Researcher: The target is a HicA-like toxin from the HicAB toxin-antitoxin system of Pseudonocardia.
Target sequence: MSKPRDIVKRISREAKRQNLDFALHREGANHTIYTLDGLKIPIPRHRDVNEMTTEGIYRECEQKLGKGWWRR
Starting nanobody, each chain numbered sequentially: QVQLQESGGGLVAAGGSLRLSCAASGNTSNIRQTGWYRQAPGKERELVASITTSGSIYYADSVKGRFTISRDNAKNTVYLAMASLKPEDTAVYYCAAYAMYIDEGDGGDAAIRIYWGQGTQVTVSS

Computed backbone of the complex, before any changes:
Amino acid sequence: MSKPRDIVKRISREAKRQNLDFALHREGANHTIYTLDGLKIPIPRHRDVNEMTTEGIYRECEQKLGKGWWRR
Amino acid sequence: QVQLQESGGGLVAAGGSLRLSCAASGNTSNIRQTGWYRQAPGKERELVASITTSGSIYYADSVKGRFTISRDNAKNTVYLAMASLKPEDTAVYYCAAYAMYIDEGDGGDAAIRIYWGQGTQVTVSS
């Protein structure tokens, strides 16, 4: 299980390293929606995220951050 | 709702080949990734291969060079071509689709859904 804040932190750190914009877009009831270089990334807000969903979020970011970026 | 139907499993001799198919139906427009998982008896389910809508492809190290994932968008179908099969590849293979729904309305929320097929048995005899 991964905490939402740790998922956000990991994406934010890598986006900063690559000079890509990662910013809050909107708060929903159950998800915070971020933009990563124009790509919308929803992150669950109220609960820990299981491994499959966490990796799915990371894979969604690959088109901006590079293949396998979270494994480095 | 998304429904996934696997097909193409069966019994094959070591060194043989099989092609698995995962046909998606229902509300498929929000699928962002489709992947193949496998589960051998007594083991945890593991990701074998995946393909995203942007064309990014992943393979587990154990299958690199032997398995090929591909997608036919016209048929809403993802394939796993398996070659040089080994007894260690024996497992139930599951198709999974990762879908993202974003409500663009003011204050709108999102949803992340993982849909699973029922699985197809692959048995590789020595």
Every structure and every ranking discussed here is a model's prediction, and none has been tested at the bench.
The first variant carries two replacements in CDR3, Ile102 to Leu and Ala111 to Tyr. How does it compare with the starting design?

Modeller: It ranks far lower, so the starting design remains the current lead. In that lead, binder Ile102 packs against target Lys40, and Ala111 only grazes target His31. With both replacements in place, the prediction settles on no reliable arrangement, so there are no new contacts to interpret. The two changes come together, and the fall can't be assigned to either. One possibility is that the large Tyr111 ring crowds a place that held a very small side chain.

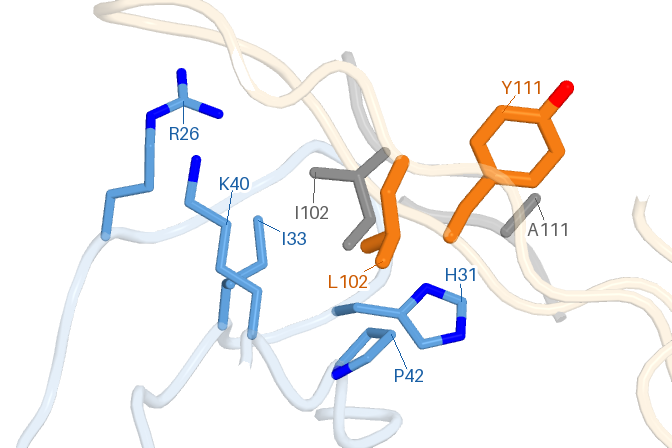
Close-up of Ile102 to Leu and Ala111 to Tyr, with the old side chains in gray, the new ones in orange and target residues Arg26, His31, Ile33, Lys40 and Pro42 in blue. Each close-up shows one of several predicted models, with close polar atoms joined by dashes; a bond that most other predictions lack is treated as absent in the text.

Researcher: Next is a single replacement in CDR2, Tyr58 to Asn. What happens there?

Modeller: This variant ranks higher and becomes the current lead. Tyr58 packs its ring on target Arg71, whereas Asn58 forms hydrogen bonds with target Glu62 and Arg71. A small polar side chain probably suits this charged patch better than an aromatic ring does. Nearby, binder Gln33 exchanges its packing on target Arg59 for a hydrogen bond to the same residue, and binder Ser54 now packs on target Gln63.

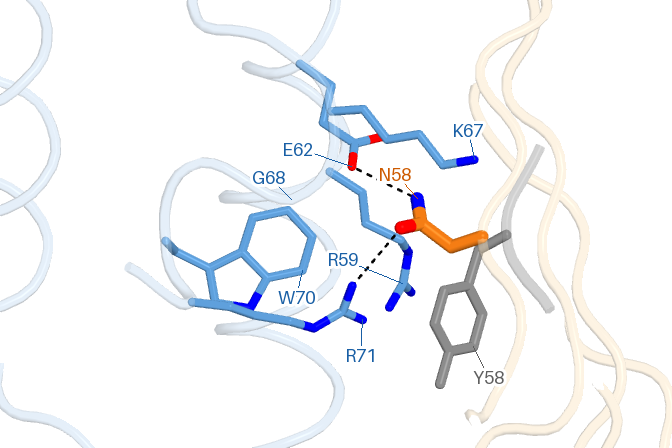
Close-up of Tyr58 to Asn, with target residues Arg59, Glu62, Lys67, Gly68, Trp70 and Arg71.

Researcher: Keeping Asn58, take two replacements in CDR3 together: Tyr98 to Phe and Met100 to Ile.

Modeller: The pair ranks higher, and both replacements are carried forward in the current lead. Tyr98 packs on target Gly56 alone, while Phe98 reaches Thr53, Gly56 and Ile57 of the target. Ile100 keeps the contacts Met100 had, with target Pro42 and Glu60. Binder Ile112 gives up its packing on target Pro44. The broader contact of Phe98 suggests that a purely hydrophobic ring fits this surface, but no variant separates the two changes, so the gain belongs to the pair.

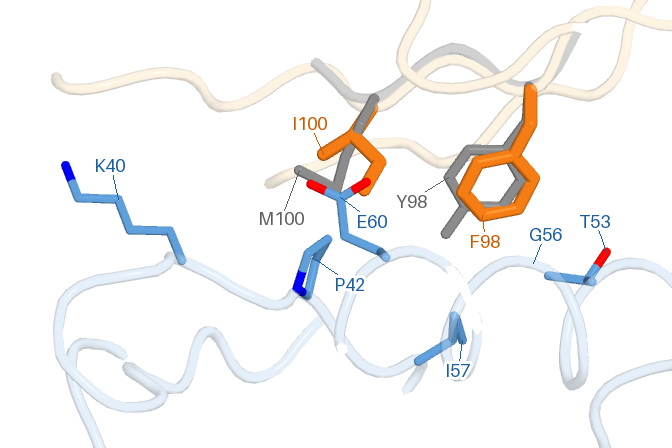
Close-up of Tyr98 to Phe and Met100 to Ile, with target residues Lys40, Pro42, Thr53, Gly56, Ile57 and Glu60.

Researcher: Back to position 102, this time with a charge: Ile102 to Arg.

Modeller: It ranks lower, and Ile102 stays. On paper the new side chain does plenty: Arg102 packs on target Lys40, hydrogen-bonds to that residue's backbone and forms a salt bridge with target Glu60. Yet the whole pose shifts. The backbone hydrogen bonds from binder Ile57 to target Lys67 and from binder Asp103 to target Arg26 disappear, as does the one between Asn58 and target Glu62. A likely reason is that a positive side chain sits poorly beside the positive Lys40.

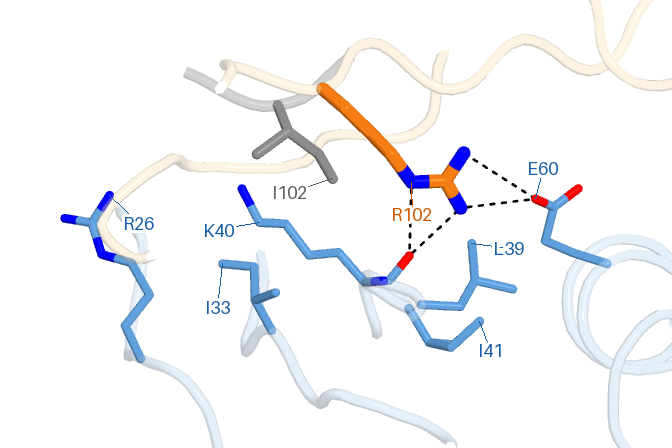
Close-up of Ile102 to Arg, with target residues Arg26, Ile33, Leu39, Lys40, Ile41 and Glu60.

Researcher: In CDR2, what about a much larger side chain, Thr52 to Trp?

Modeller: The model predicts that this replacement destabilizes the complex, and the current lead keeps Thr52. Thr52 hardly meets target Arg59, while Trp52 packs on both Arg59 and Glu60. The cost shows up around it: binder Gln33 loses its hydrogen bond to the backbone of target Gly56, Ser56 loses its hydrogen bond to target Glu62, and Phe98 no longer packs on target Thr53. The bulk of Trp probably pushes better-placed neighbours aside.

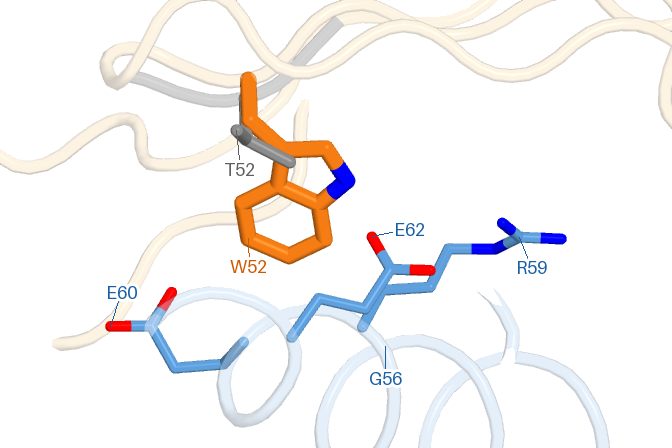
Close-up of Thr52 to Trp, with target residues Gly56, Arg59, Glu60 and Glu62.

Researcher: Now two polar replacements in CDR3, Ile100 to Asn and Ile112 to Thr.

Modeller: That variant ranks far lower, and both isoleucines stay. In the current lead, Ile100 packs on target Pro42 and Glu60, and Ile112 packs on target His31, Pro42, Thr53 and Ile57. With the replacements, the model finds no arrangement it trusts, so new contacts can't be read. Losing hydrophobic surface at two neighbouring contacts is a plausible cause, though the share of each change is unknown.

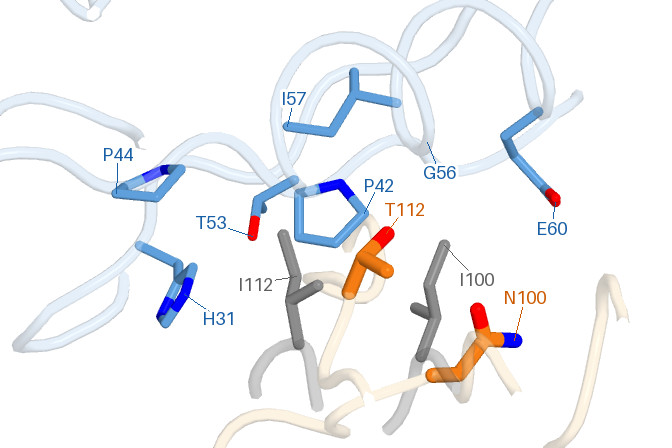
Close-up of Ile112 to Thr and Ile100 to Asn, the variant laid onto the earlier design's pose, with target residues His31, Pro42, Pro44, Thr53, Gly56, Ile57 and Glu60.

Researcher: Further along CDR3, consider Asp109 to Tyr.

Modeller: It ranks far lower, and Asp109 stays. That residue packs on target Gly28, Ala29 and Asn30, and its side chain hydrogen-bonds to Asn30 and to the backbone of Asn30 and His31. Tyr109 keeps no lasting contact with the target. The backbone hydrogen bonds from binder Asp103 and Gly108 to target Arg26 go too, and binder Ala110 stops packing on target Pro42. A new hydrogen bond between binder Glu104 and target His25 doesn't make up for this. Tyr is probably too large for a spot that a compact acid fills.

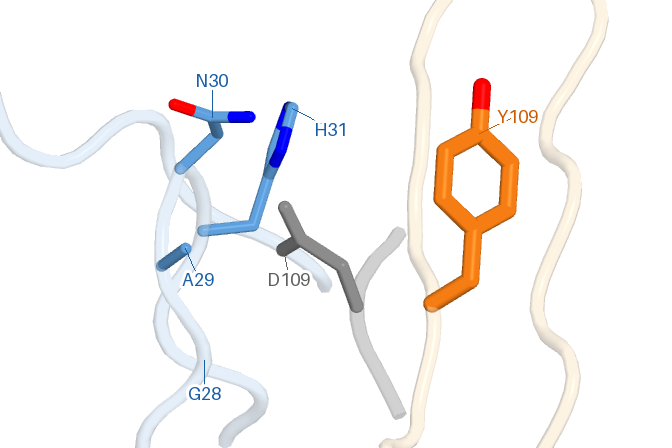
Close-up of Asp109 to Tyr, with target residues Gly28, Ala29, Asn30 and His31.

Researcher: Position 52 again, but smaller: Thr52 to Ser.

Modeller: Here the variant ranks higher, and Ser52 joins the current lead. The contacts say little about why. Thr52 has only a slight touch on target Arg59, and Ser52 has no steady target contact at all. The one recorded gain is elsewhere, where framework Arg45 of the binder packs on target Met52.

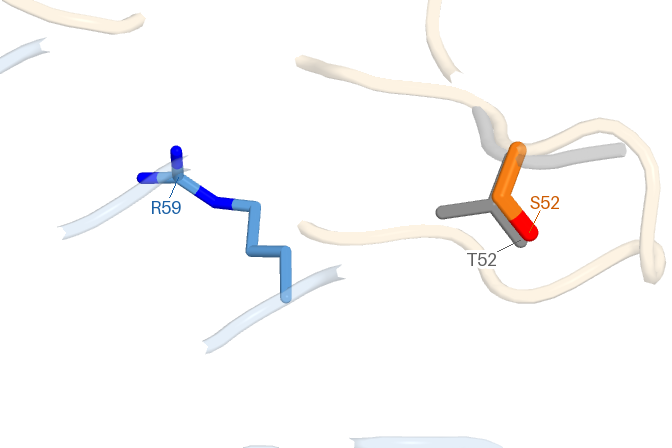
Close-up of Thr52 to Ser, with target residue Arg59.

Researcher: How does Ile114 to Leu, near the end of CDR3, compare with that lead?

Modeller: The two rank about level, so the replacement isn't adopted. Ile114 packs on target Met52; Leu114 makes only light contact with Met52 and Thr53, and binder Arg45 loses its packing on Met52. Since both side chains are hydrophobic and similar in size, a near tie is unsurprising.

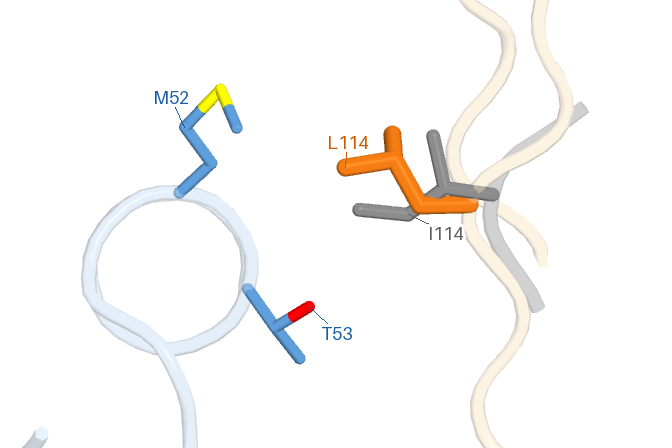
Close-up of Ile114 to Leu, with target residues Met52 and Thr53.

Researcher: And Ser54 to Lys, in CDR2?

Modeller: Again there is no real difference in rank, and Ser54 stays. Either side chain packs on target Gln63, and no other contact changes. The added length and charge seem to find nothing new to engage, which would fit the unchanged result.

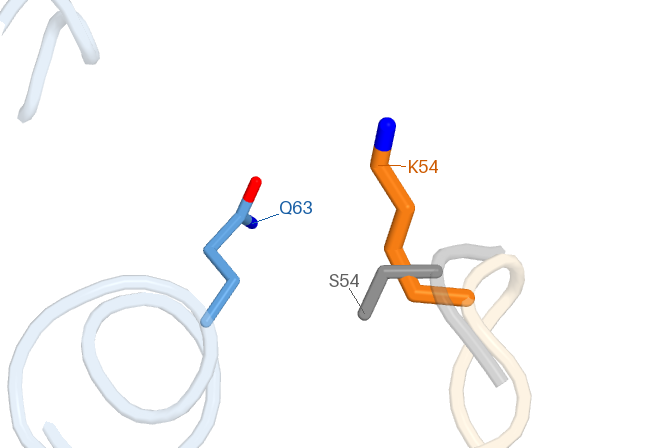
Close-up of Ser54 to Lys, with target residue Gln63.

Researcher: Take away a single methyl group in CDR3, then: Ala110 to Gly.

Modeller: That ranks lower, and Ala110 stays. Ala110 packs on target His31, Ile33 and Pro42, and its backbone hydrogen-bonds to His31. Gly110 holds none of these steadily, and the backbone hydrogen bonds from binder Asp103 and Gly108 to target Arg26 are lost as well. Glycine is more flexible than alanine, so this stretch of the loop may no longer be held in place.

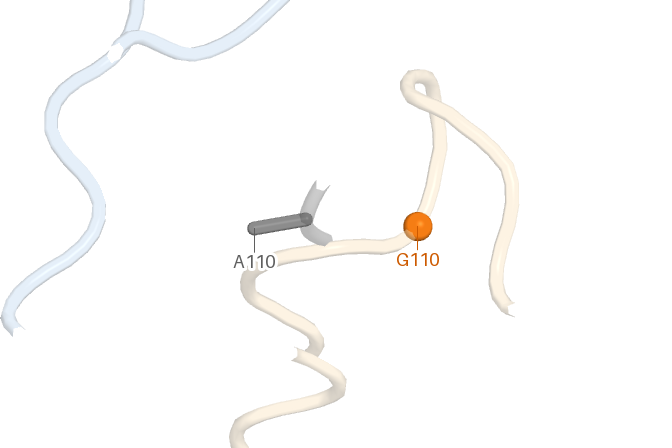
Close-up of Ala110 to Gly, the old binder laid onto the new pose, with no target residue near enough to be drawn.

Researcher: Position 109 once more, with the charge reversed: Asp109 to Arg.

Modeller: The complex is predicted to be destabilized, and Asp109 stays. In the current lead its side chain hydrogen-bonds to target Asn30 and His31 and to the backbone of Ala29, Asn30 and His31, besides packing on Gly28, Ala29 and Asn30. Arg109 keeps only a faint touch on target Arg26, and binder Ala110 loses its packing on target Pro42. A long, positive side chain appears to be a poor substitute for a short, negative one here.

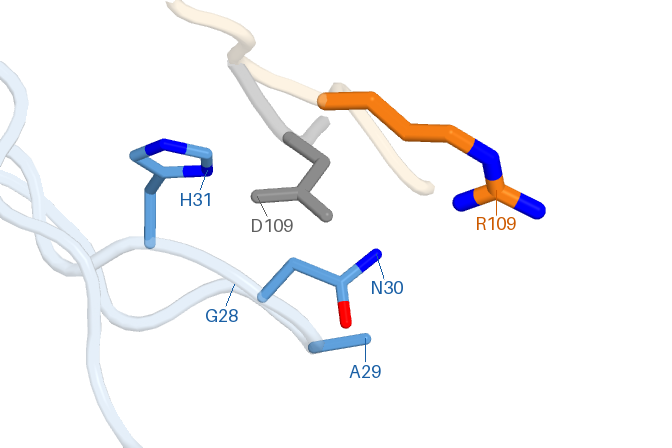
Close-up of Asp109 to Arg, with target residues Gly28, Ala29, Asn30 and His31.

Researcher: What if two replacements seen separately are combined, Ile102 to Arg with Ile114 to Leu?

Modeller: Together they rank lower, and neither is kept. Arg102 packs on target Leu39, hydrogen-bonds to the backbone of Lys40 and forms a salt bridge with Glu60, while Leu114 only brushes Asn50, Met52 and Thr53. The pose shifts again. Binder Leu47 now packs on target Glu51 and Met52, and Tyr37 hydrogen-bonds to the backbone of Met52. In exchange, binder Arg45 leaves Met52, Ser56 loses its hydrogen bond to Glu62, and the backbone of Ile57 loses its bond to Lys67. Leu114 alone is close to neutral, so Arg102 is the likelier source of the drop.

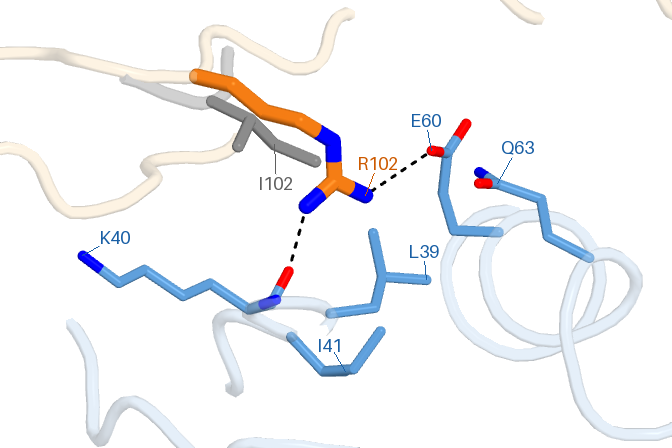
Close-up of Ile102 to Arg from the variant that also carries Ile114 to Leu, the old binder laid onto the new pose, with target residues Leu39, Lys40, Ile41, Glu60 and Gln63.

Researcher: In CDR1, consider Arg32 to Gly.

Modeller: This one ranks lower, and Arg32 stays. Arg32 packs on target Glu60 and forms a salt bridge with it; Gly32 scarcely meets that residue. Binder Gln33 picks up a hydrogen bond to Glu60, Phe98 packs on Glu60, and Ile102 packs on target Pro42. Even so, binder Arg45 loses Met52, and Asp109 loses its hydrogen bond to the Asn30 side chain. The missing charge pair with Glu60 is the most likely reason for the drop.

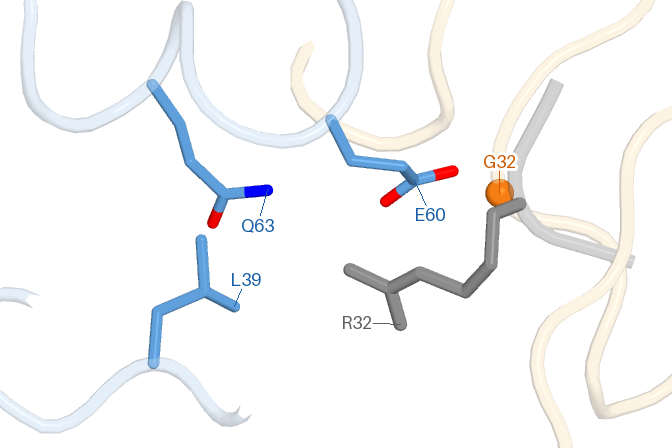
Close-up of Arg32 to Gly, with target residues Leu39, Glu60 and Gln63.

Researcher: Position 114 can also take an acid: Ile114 to Glu.

Modeller: It ranks lower despite a richer set of contacts, and Ile114 stays. Glu114 hydrogen-bonds to target Asn50 and Thr53 and to the backbone of Thr53, and it packs on Met52 and Thr53. Meanwhile, binder Ile102 moves its packing from target Lys40 to Pro42, and Asp109 loses its hydrogen bond to the Asn30 side chain. Placing a charge against the hydrophobic Met52 probably costs more than the new hydrogen bonds return.

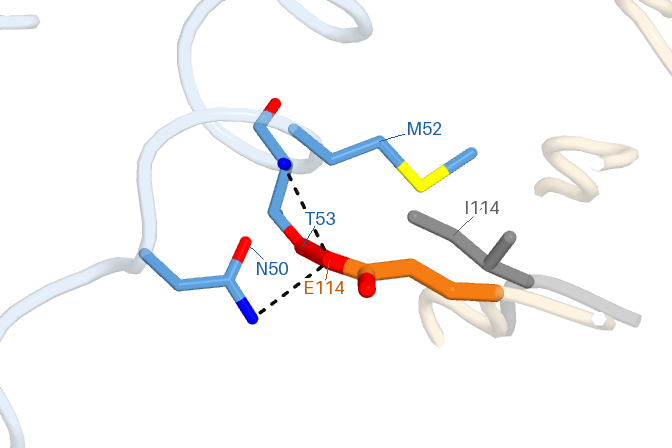
Close-up of Ile114 to Glu, with target residues Asn50, Met52 and Thr53.

Researcher: And Ile100 to Leu?

Modeller: It ranks about the same, so Ile100 stays. Leu100 packs on target Pro42 and Glu60 exactly as Ile100 does. The two are hydrophobic side chains of equal size, which fits the tie.

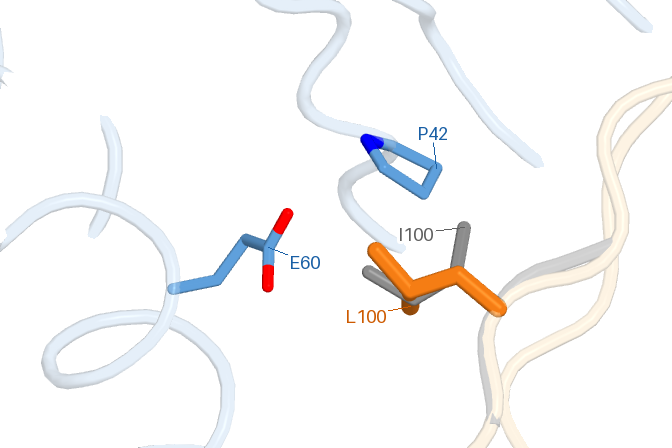
Close-up of Ile100 to Leu, with target residues Pro42 and Glu60.

Researcher: Which design stands as the overall best, then?

Modeller: The one carrying Thr52 to Ser, Tyr58 to Asn, Tyr98 to Phe and Met100 to Ile. It ranks far higher than the starting design, and its predicted interface is a confident one.
Final nanobody: QVQLQESGGGLVAAGGSLRLSCAASGNTSNIRQTGWYRQAPGKERELVASISTSGSINYADSVKGRFTISRDNAKNTVYLAMASLKPEDTAVYYCAAFAIYIDEGDGGDAAIRIYWGQGTQVTVSS

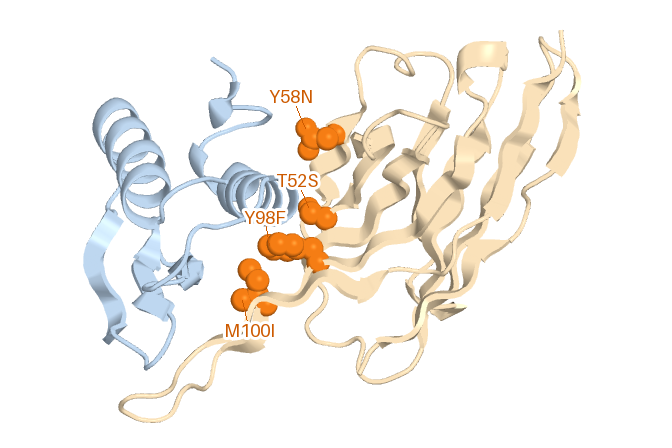
The whole final complex, with the target in pale blue, the binder in pale orange and the side chains that differ from the start as orange spheres.

Researcher: What does this target want from a binder?

Modeller: The predictions favor a hydrophobic centre framed by well-placed polar and charged contacts. In the centre, Phe98, Ile100 and Ile112 cover target Pro42, Thr53, Gly56 and Ile57. Position 100 accepts Ile or Leu; polar side chains at 100 and 112 look risky, though they are tried only together. Position 114, facing Met52, takes Ile or Leu but not Glu.

At the edges, charge and size matter. Position 32 favors Arg, opposite Glu60. Position 109 favors the compact, acidic Asp against the target's 28 to 31 loop, and both Tyr and Arg fail there. Position 110 needs at least alanine's methyl group. Position 102, beside Lys40, favors Ile over Arg, even though Arg gains a salt bridge.

In CDR2, Asn58 suits the polar surface around Glu62, position 52 should stay small, and position 54 tolerates either Ser or Lys. The broader caution is that a new contact isn't a gain in itself: Trp52, Arg102 and Glu114 all add contacts, and all rank lower.